A tyrosine sits at the very end of the UPF0102 protein LP43_1881, from Gammaproteobacteria. It belongs to a binding site that also takes in part of a helix, the loop after it and a short strand, and our binder for this site is a 63-residue minibinder.

Target sequence: MFAKEKGQQIEKQVAKHLQKQGMRLITRNYHCRGGEIDLIMQDRETLVFIEVRYRQSARFGSALESVNKTKQSRIIHTAEHYLQQSRDGYQACRFDVVAVSPAKTGYQFDWVKNAFQSAY

Starting binder sequence: MEENLSEEDRKKYQRGLAILRIRFGFPRALTPEELRELYKRDPKRYPRYKKELRKFLREFFGQ

This is the structural model for those sequences.
């Protein structure tokens, strides 16, 4: 399986997992000049921008540590672009990271809510 | 002020505020108490936020 196809499969599995937790999928693979966001979902009245990270083992650090400051800035920029193009209003926004690693059957997820925000 | 907006304009207003909050690292609208606490911990962030908020309001309401 090519890396791009595996990445899309993993993102779909994360979306399904989060939907089971009560979230609603808005879009996948949102792009703009300068950045991309893997998943955009809604948790009640909160718009959630999600970075999905694949790890070969859960032993490789936390999900948050795998998203450096440059990547965080690009995700924040892309979220601003999404809001500028959206037709909806939102009471709150947050940035989550989901680390995905192999399990005996399927995947295991390390979900960090409010993983980062702008340092401004 | 917000109460006199059409639904489309209210959503546009909310999106503009959401963009500002993202830029300044806020999860949602903060209470006056939360803003005072933020000012104590990060005295540069609050004045910059207020400046950008005033600019947004001027542009949104045609000033």
């Amino acid at each position: 399986m090519f890396a791009k196809e595996k990445g899309q499969q993993i993102e779909k599995q994360v979306a399904k997992h989060l939907q089971k937790q009560g979230m609603r999928l808005i879009t996948r693979n949102y792009h703009c000049r300068g950045g991309e966001i893997d998943l955009i979902m809604q948790d009640r009245e909160t718009l959630v921008f999600i970075e999905v990270r694949y790890r070969q083992s859960a032993r490789f650090g936390s999900a948050l540590e795998s998203v450096n400051k440059t990547k965080q800035s690009r995700i924040i920029h892309t979220a601003e672009h999404y809001l500028q193009q959206s037709r909806d209003g939102y009471q709150a926004c947050r940035f989550d990271v989901v680390a995905v690693s192999p399990a005996k059957t399927g995947y295991q997820f390390d979900w960090v809510k409010n993983a980062f925000q702008s340092a401004y | 002020m917000e109460e006199n907006l059409s639904e489309e304009d209210r959503k546009k207003y909310q999106r503009g505020l959401a963009i500002l909050r993202i830029r300044f690292g806020f999860p949602r609208a903060l209470t006056p108490e939360e803003l005072r606490e933020l000012y104590k911990r990060d005295p540069k962030r609050y004045p910059r936020y207020k400046k950008e908020l005033r600019k947004f309001l001027r542009e949104f309401f045609g000033q």

Every structure and binding outcome described here is a computational prediction, and none has been measured.

In the starting model, the binder's first helix lies across the site. Its I19 rests against target E80, L83 and Q84, its I22 meets target C93 and F95, and its R23 forms a salt bridge with target E80. The third helix reaches the terminal tyrosine, Y120. Each candidate makes one substitution in the running best, initially the starting design.

Binder R15, in the first helix, lies against target S86, R87 and D88 and hydrogen bonds to their backbone. What does R15Y do?

Result: The candidate is a far poorer predicted binder, so R15 stays. The model cannot place it reliably on the target, leaving no new contacts to inspect. Arginine can donate hydrogen bonds to several backbone carbonyls at once, a hold on the loop that tyrosine probably cannot reproduce.

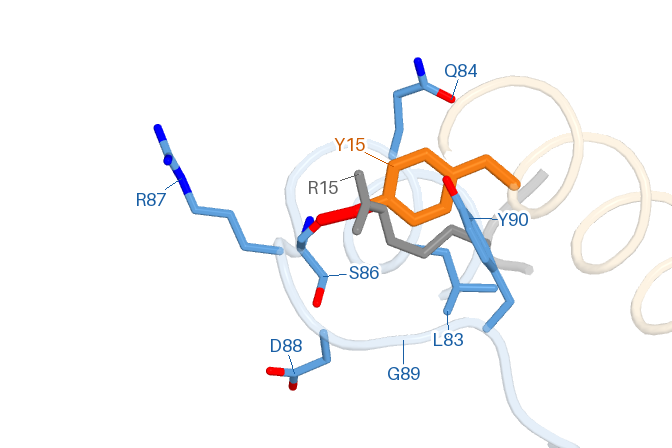
R15Y beside target S86, R87 and D88, with the old side chain in gray, the new one in orange and target residues in blue. Only one of the repeated predictions is pictured each time, with dashes for its possible hydrogen bonds; some don't hold up in repeat predictions, and the text doesn't count them.

Binder P27, in the loop after the first helix, only grazes target A92, C93 and Q117. How does P27Q fare?

Result: The modelled interaction gets much stronger, and this candidate becomes the running best. Q27 makes a backbone-to-backbone hydrogen bond with target C93, lies against R94 and N114, and hydrogen bonds to N114. Binder R28 also settles against target A92. Proline has no backbone NH, so replacing it plausibly lets the loop pair with the target's strand, while the glutamine side chain adds polar reach.

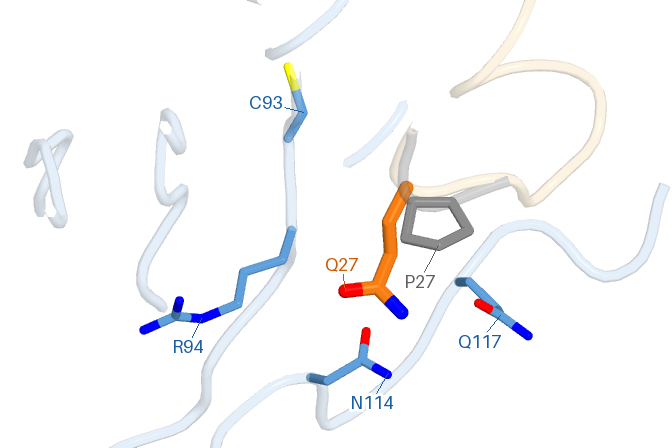
P27Q with target C93, R94, N114 and Q117.

In the third helix, binder R48 leans on target Y120. What follows when R48D reverses its charge?

Result: Predicted binding is about the same, and R48 is kept. D48 still touches Y120 and hydrogen bonds to it, while binder R28 leaves target A92. A positive charge seems unnecessary here.

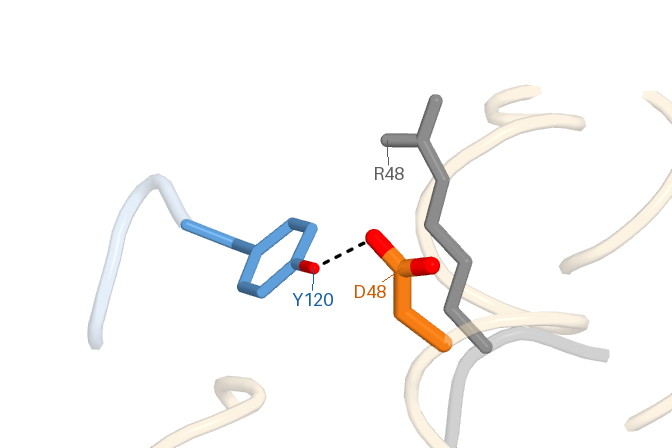
R48D next to target Y120.

Binder K11, in the first helix, touches target D88 and G89 and forms a salt bridge with D88. How does K11M, similarly slender but uncharged, compare?

Result: It scores below the running best and is dropped. M11 touches D88 but gives up the salt bridge and G89. Binder R15 loses its contact with target R87 and its hydrogen bond to the D88 backbone, and binder R28 leaves target A92, although binder R21 gains a hydrogen bond to the target's Y90 backbone. The charge pair probably helps hold the target loop against the helix.

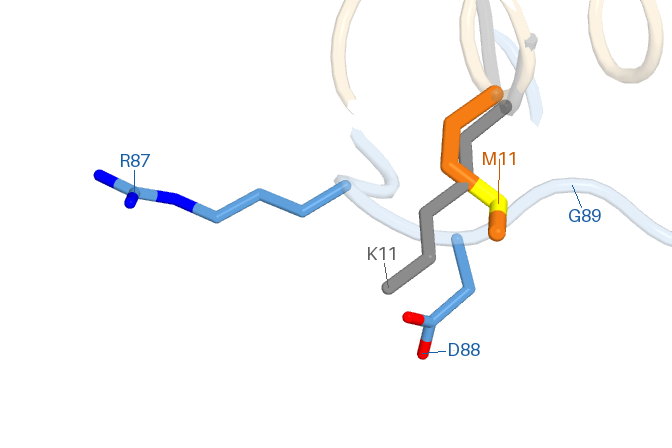
K11M with target R87, D88 and G89.

Near the end of the first helix, binder F24 rests on target Y120. What is the effect of F24L?

Result: This substitution is predicted to weaken binding, so F24 remains. Leucine hardly reaches Y120, and binder R15 loses its hydrogen bond to the target's D88 backbone. Both side chains are hydrophobic, which suggests that the ring's size and flat face matter.

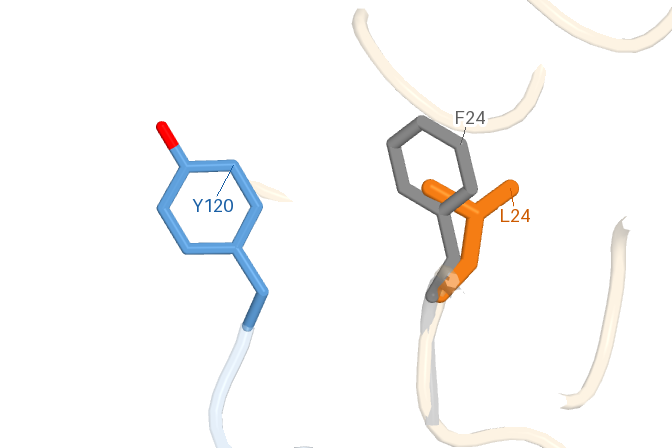
F24L beside target Y120.

Binder R45 contacts the same target tyrosine from the third helix. What happens with R45Y?

Result: The modelled interaction gets weaker, and the running best stands. Y45 still lies against Y120, while binder R28 loses target A92. Arginine's charged, flat end may suit the tyrosine better than another ring does, though the contacts alone do not establish this.

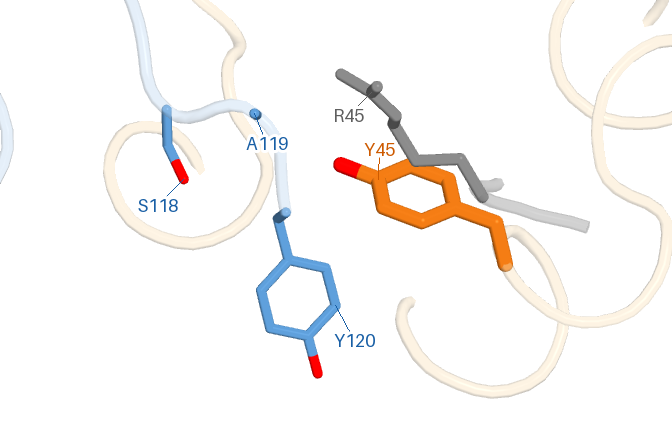
R45Y with target S118, A119 and Y120.

Binder Q27 pairs its backbone with target C93, touches R94 and N114, and hydrogen bonds to N114. How does the loop take Q27W?

Result: Tryptophan makes a poorer predicted binder and is not kept. It preserves the backbone pairing and spreads over target T46, A92, R94 and N114, but the hydrogen bond to N114 disappears, as does binder R28's contact with A92. Covering more surface apparently fails to make up for the polar interaction.

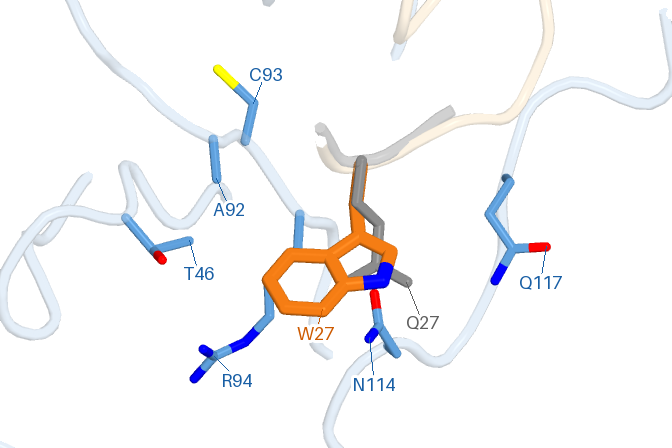
Q27W among target T46, A92, C93, R94 and N114.

Binder K11 is the salt-bridge partner of target D88 and also touches G89. Where does K11D rank?

Result: It scores far below the running best and is discarded. D11 puts a negative charge close to D88 and no longer touches G89, and binder R15 loses its hydrogen bond to the D88 backbone. Attraction has probably turned into repulsion, which would explain a larger penalty than methionine's.

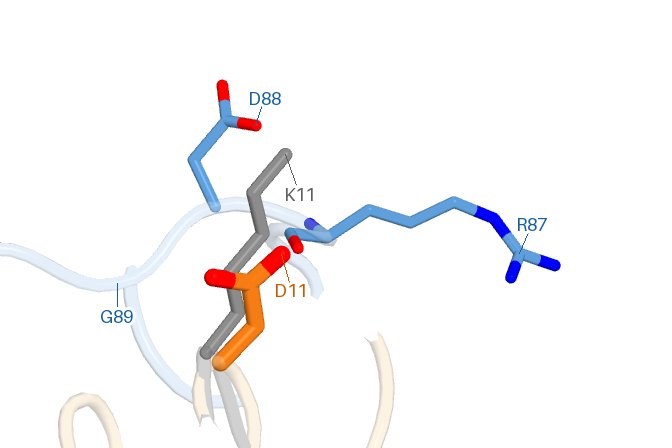
K11D facing target R87, D88 and G89.

In the running best, binder R21 of the first helix hydrogen bonds to the backbone of target Q91. What does R21L change?

Result: The modelled interaction is essentially unchanged, and the substitution is not carried forward. L21 makes no lasting contact with the target, so the hydrogen bond appears to bring little net benefit.

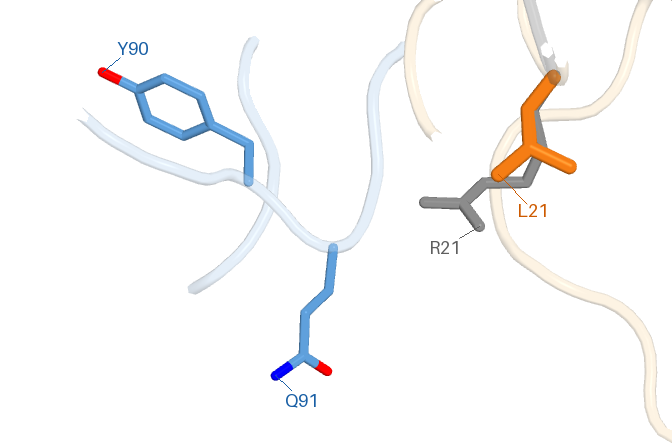
R21L near target Y90 and Q91.

Binder Q27 meets target C93, R94 and N114. How does Q27E, with nearly the same shape but a negative charge, perform?

Result: It scores about level with the running best, which keeps Q27. Glutamate retains the backbone pairing with C93, the contact with R94 and the hydrogen bond to N114, though it sits less snugly against N114 and binder R28 leaves target A92. Length and hydrogen bonding seem to count for more than charge. Since the R28 contact also goes at no evident cost with R48D, it is a poor explanation for other outcomes.

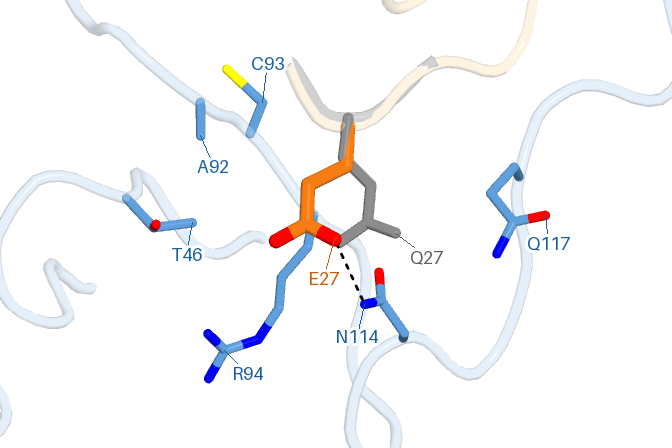
Q27E with target A92, C93, R94 and N114.

What if Q27N shortens the binder side chain that reaches target R94 and N114 by one carbon, while keeping its amide?

Result: The shorter residue is predicted to destabilize the complex, and Q27 stays. N27 keeps the hydrogen bonds to C93 and N114 but no longer nestles against R94 or N114. Taken with tryptophan and glutamate, this suggests that the position needs both a hydrogen-bonding tip and enough length to lie along R94.

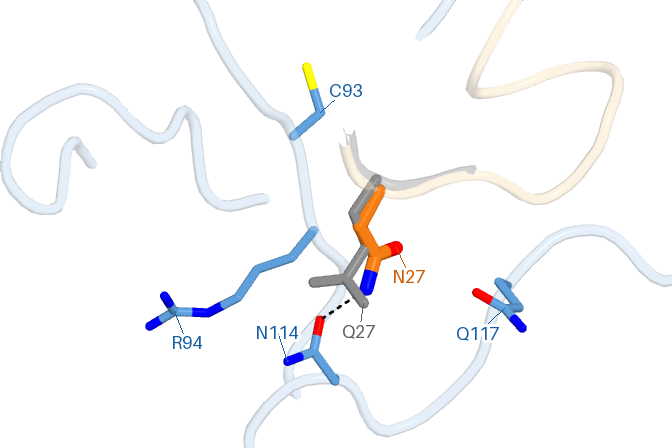
Q27N beside target C93, R94, N114 and Q117.

Binder R48 sits against target Y120. What comes of placing a large aromatic there with R48W?

Result: Predicted binding is much weaker, and the candidate is set aside. W48 touches Y120, but binder R45 no longer does. Binder R15's hydrogen bond to the target's D88 backbone and binder R28's contact with target A92 also go. Since the small aspartate is tolerated, the likely problem is bulk that displaces R45 and shifts the binder.

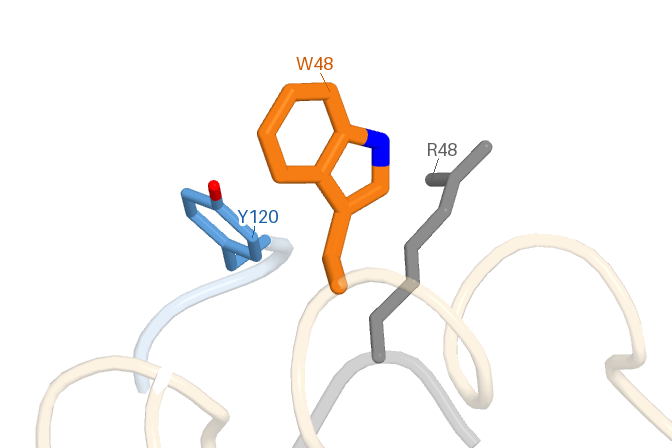
R48W next to target Y120.

Binder R45 also rests against target Y120. How does R45F, a ring with no hydroxyl, compare with the arginine?

Result: This candidate is a poorer predicted binder, so R45 is retained. F45 touches Y120, but binder F24 loses that tyrosine and binder R28 loses target A92. Both rings tried here fall short, consistent with a preference for arginine, perhaps through a cation–π interaction.

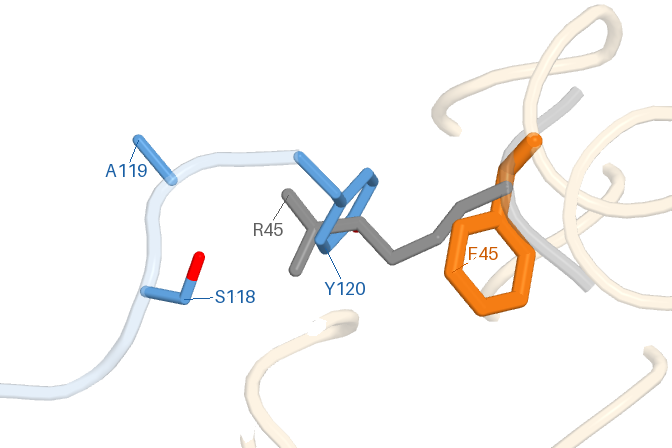
R45F with target S118, A119 and Y120.

Binder R21 reaches the backbone of target Q91. What happens when R21A trims it to a methyl group?

Result: The substitution is predicted to strengthen binding, and the running best is now P27Q+R21A. A21 has no persistent target contact, so the contacts do not explain the gain. Alanine favors helices and takes up little room, so it may steady the first helix or ease its fit in a way the larger leucine does not.

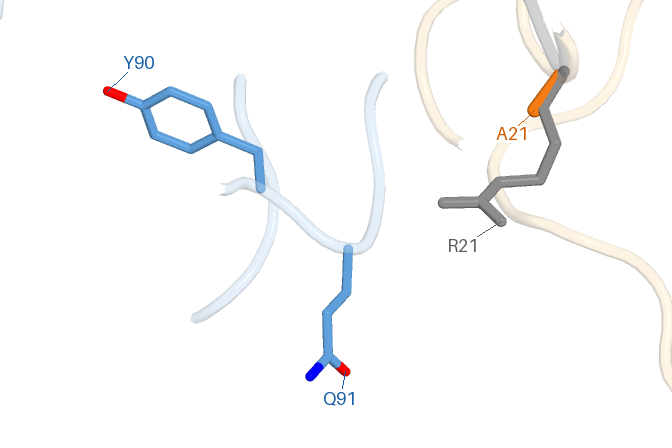
R21A near target Y90 and Q91.

On this background, binder K11 still pairs with target D88 and touches G89. What does K11E do?

Result: The modelled interaction gets weaker, and K11 stays. E11 keeps contact with D88 and G89 but brings like charges together, and binder R15 again loses its hydrogen bond to the D88 backbone. Glutamate's extra length may soften the repulsion compared with aspartate, though the backgrounds differ. Every replacement tried here points to the value of the positive charge.

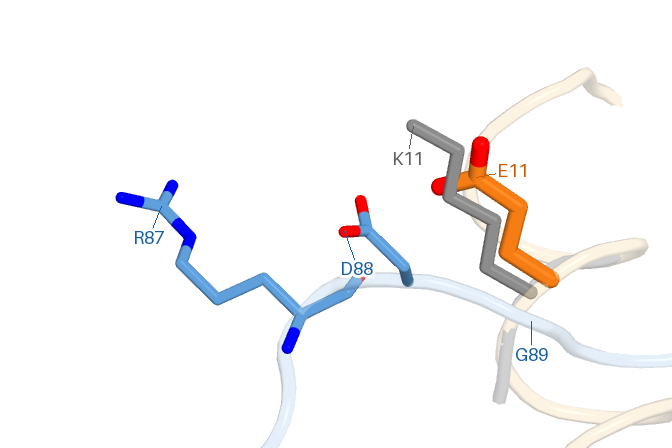
K11E facing target R87, D88 and G89.

Binder P47, in the third helix, has no consistent contact with the target. How does P47F fare?

Result: It scores above the running best and takes its place. F47 makes no consistent target contact either, so any benefit is presumably indirect. Replacing proline may make the helix carrying binder R45 and R48 more regular, or the ring may improve packing within the binder.

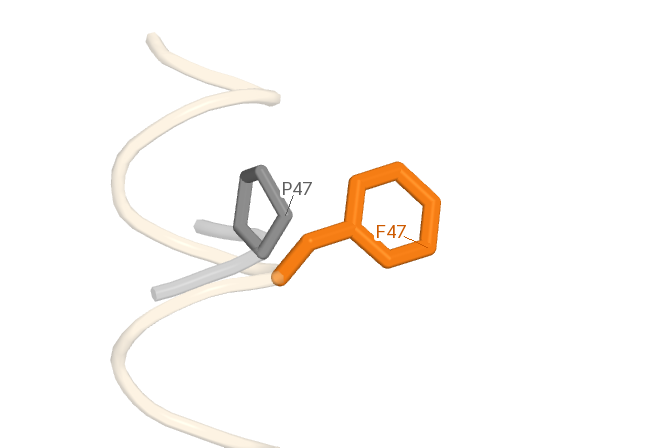
P47F, with no target residue close enough to be drawn.

The best design overall is P27Q+R21A+P47F, a far better predicted binder than the start, with a confidently modelled interface.

Final binder sequence: MEENLSEEDRKKYQRGLAILAIRFGFQRALTPEELRELYKRDPKRYFRYKKELRKFLREFFGQ

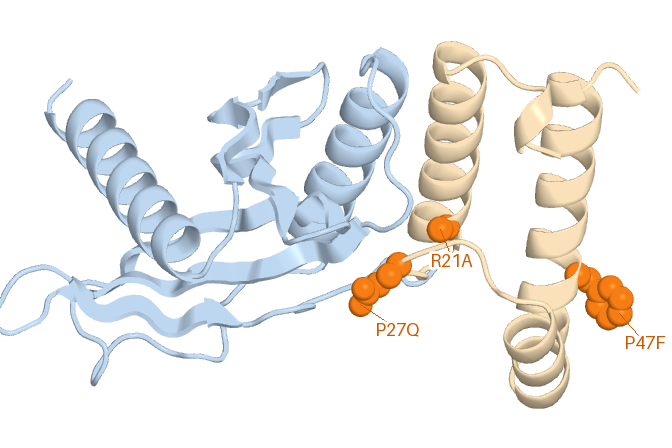
The whole final complex, with the target in pale blue, the binder in pale orange and the side chains of P27Q+R21A+P47F as orange spheres.

Against this target, the predictions favor a first helix that offers basic side chains to the loop around target D88: lysine at 11 for the salt bridge and arginine at 15 for hydrogen bonds to the backbone. Binder I19 and I22 provide hydrophobic contact with the target's helix and strand, and binder R23 pairs with target E80, although no candidate tests these positions. At binder position 27, the models prefer glutamine or glutamate, which can pair with the backbone of target C93, lie along R94 and hydrogen bond to N114. Around target Y120, they favor phenylalanine at binder position 24 and arginine at 45, with either arginine or aspartate at 48. Away from direct contact, they prefer alanine at 21 and phenylalanine over proline at 47.

In the binder, the predictions argue against removing or reversing the charge at 11, tyrosine at 15, leucine at 24, and proline, tryptophan or the shorter asparagine at 27. They also disfavor the aromatic rings tried at 45 and 48, even with the target's tyrosine right beside them.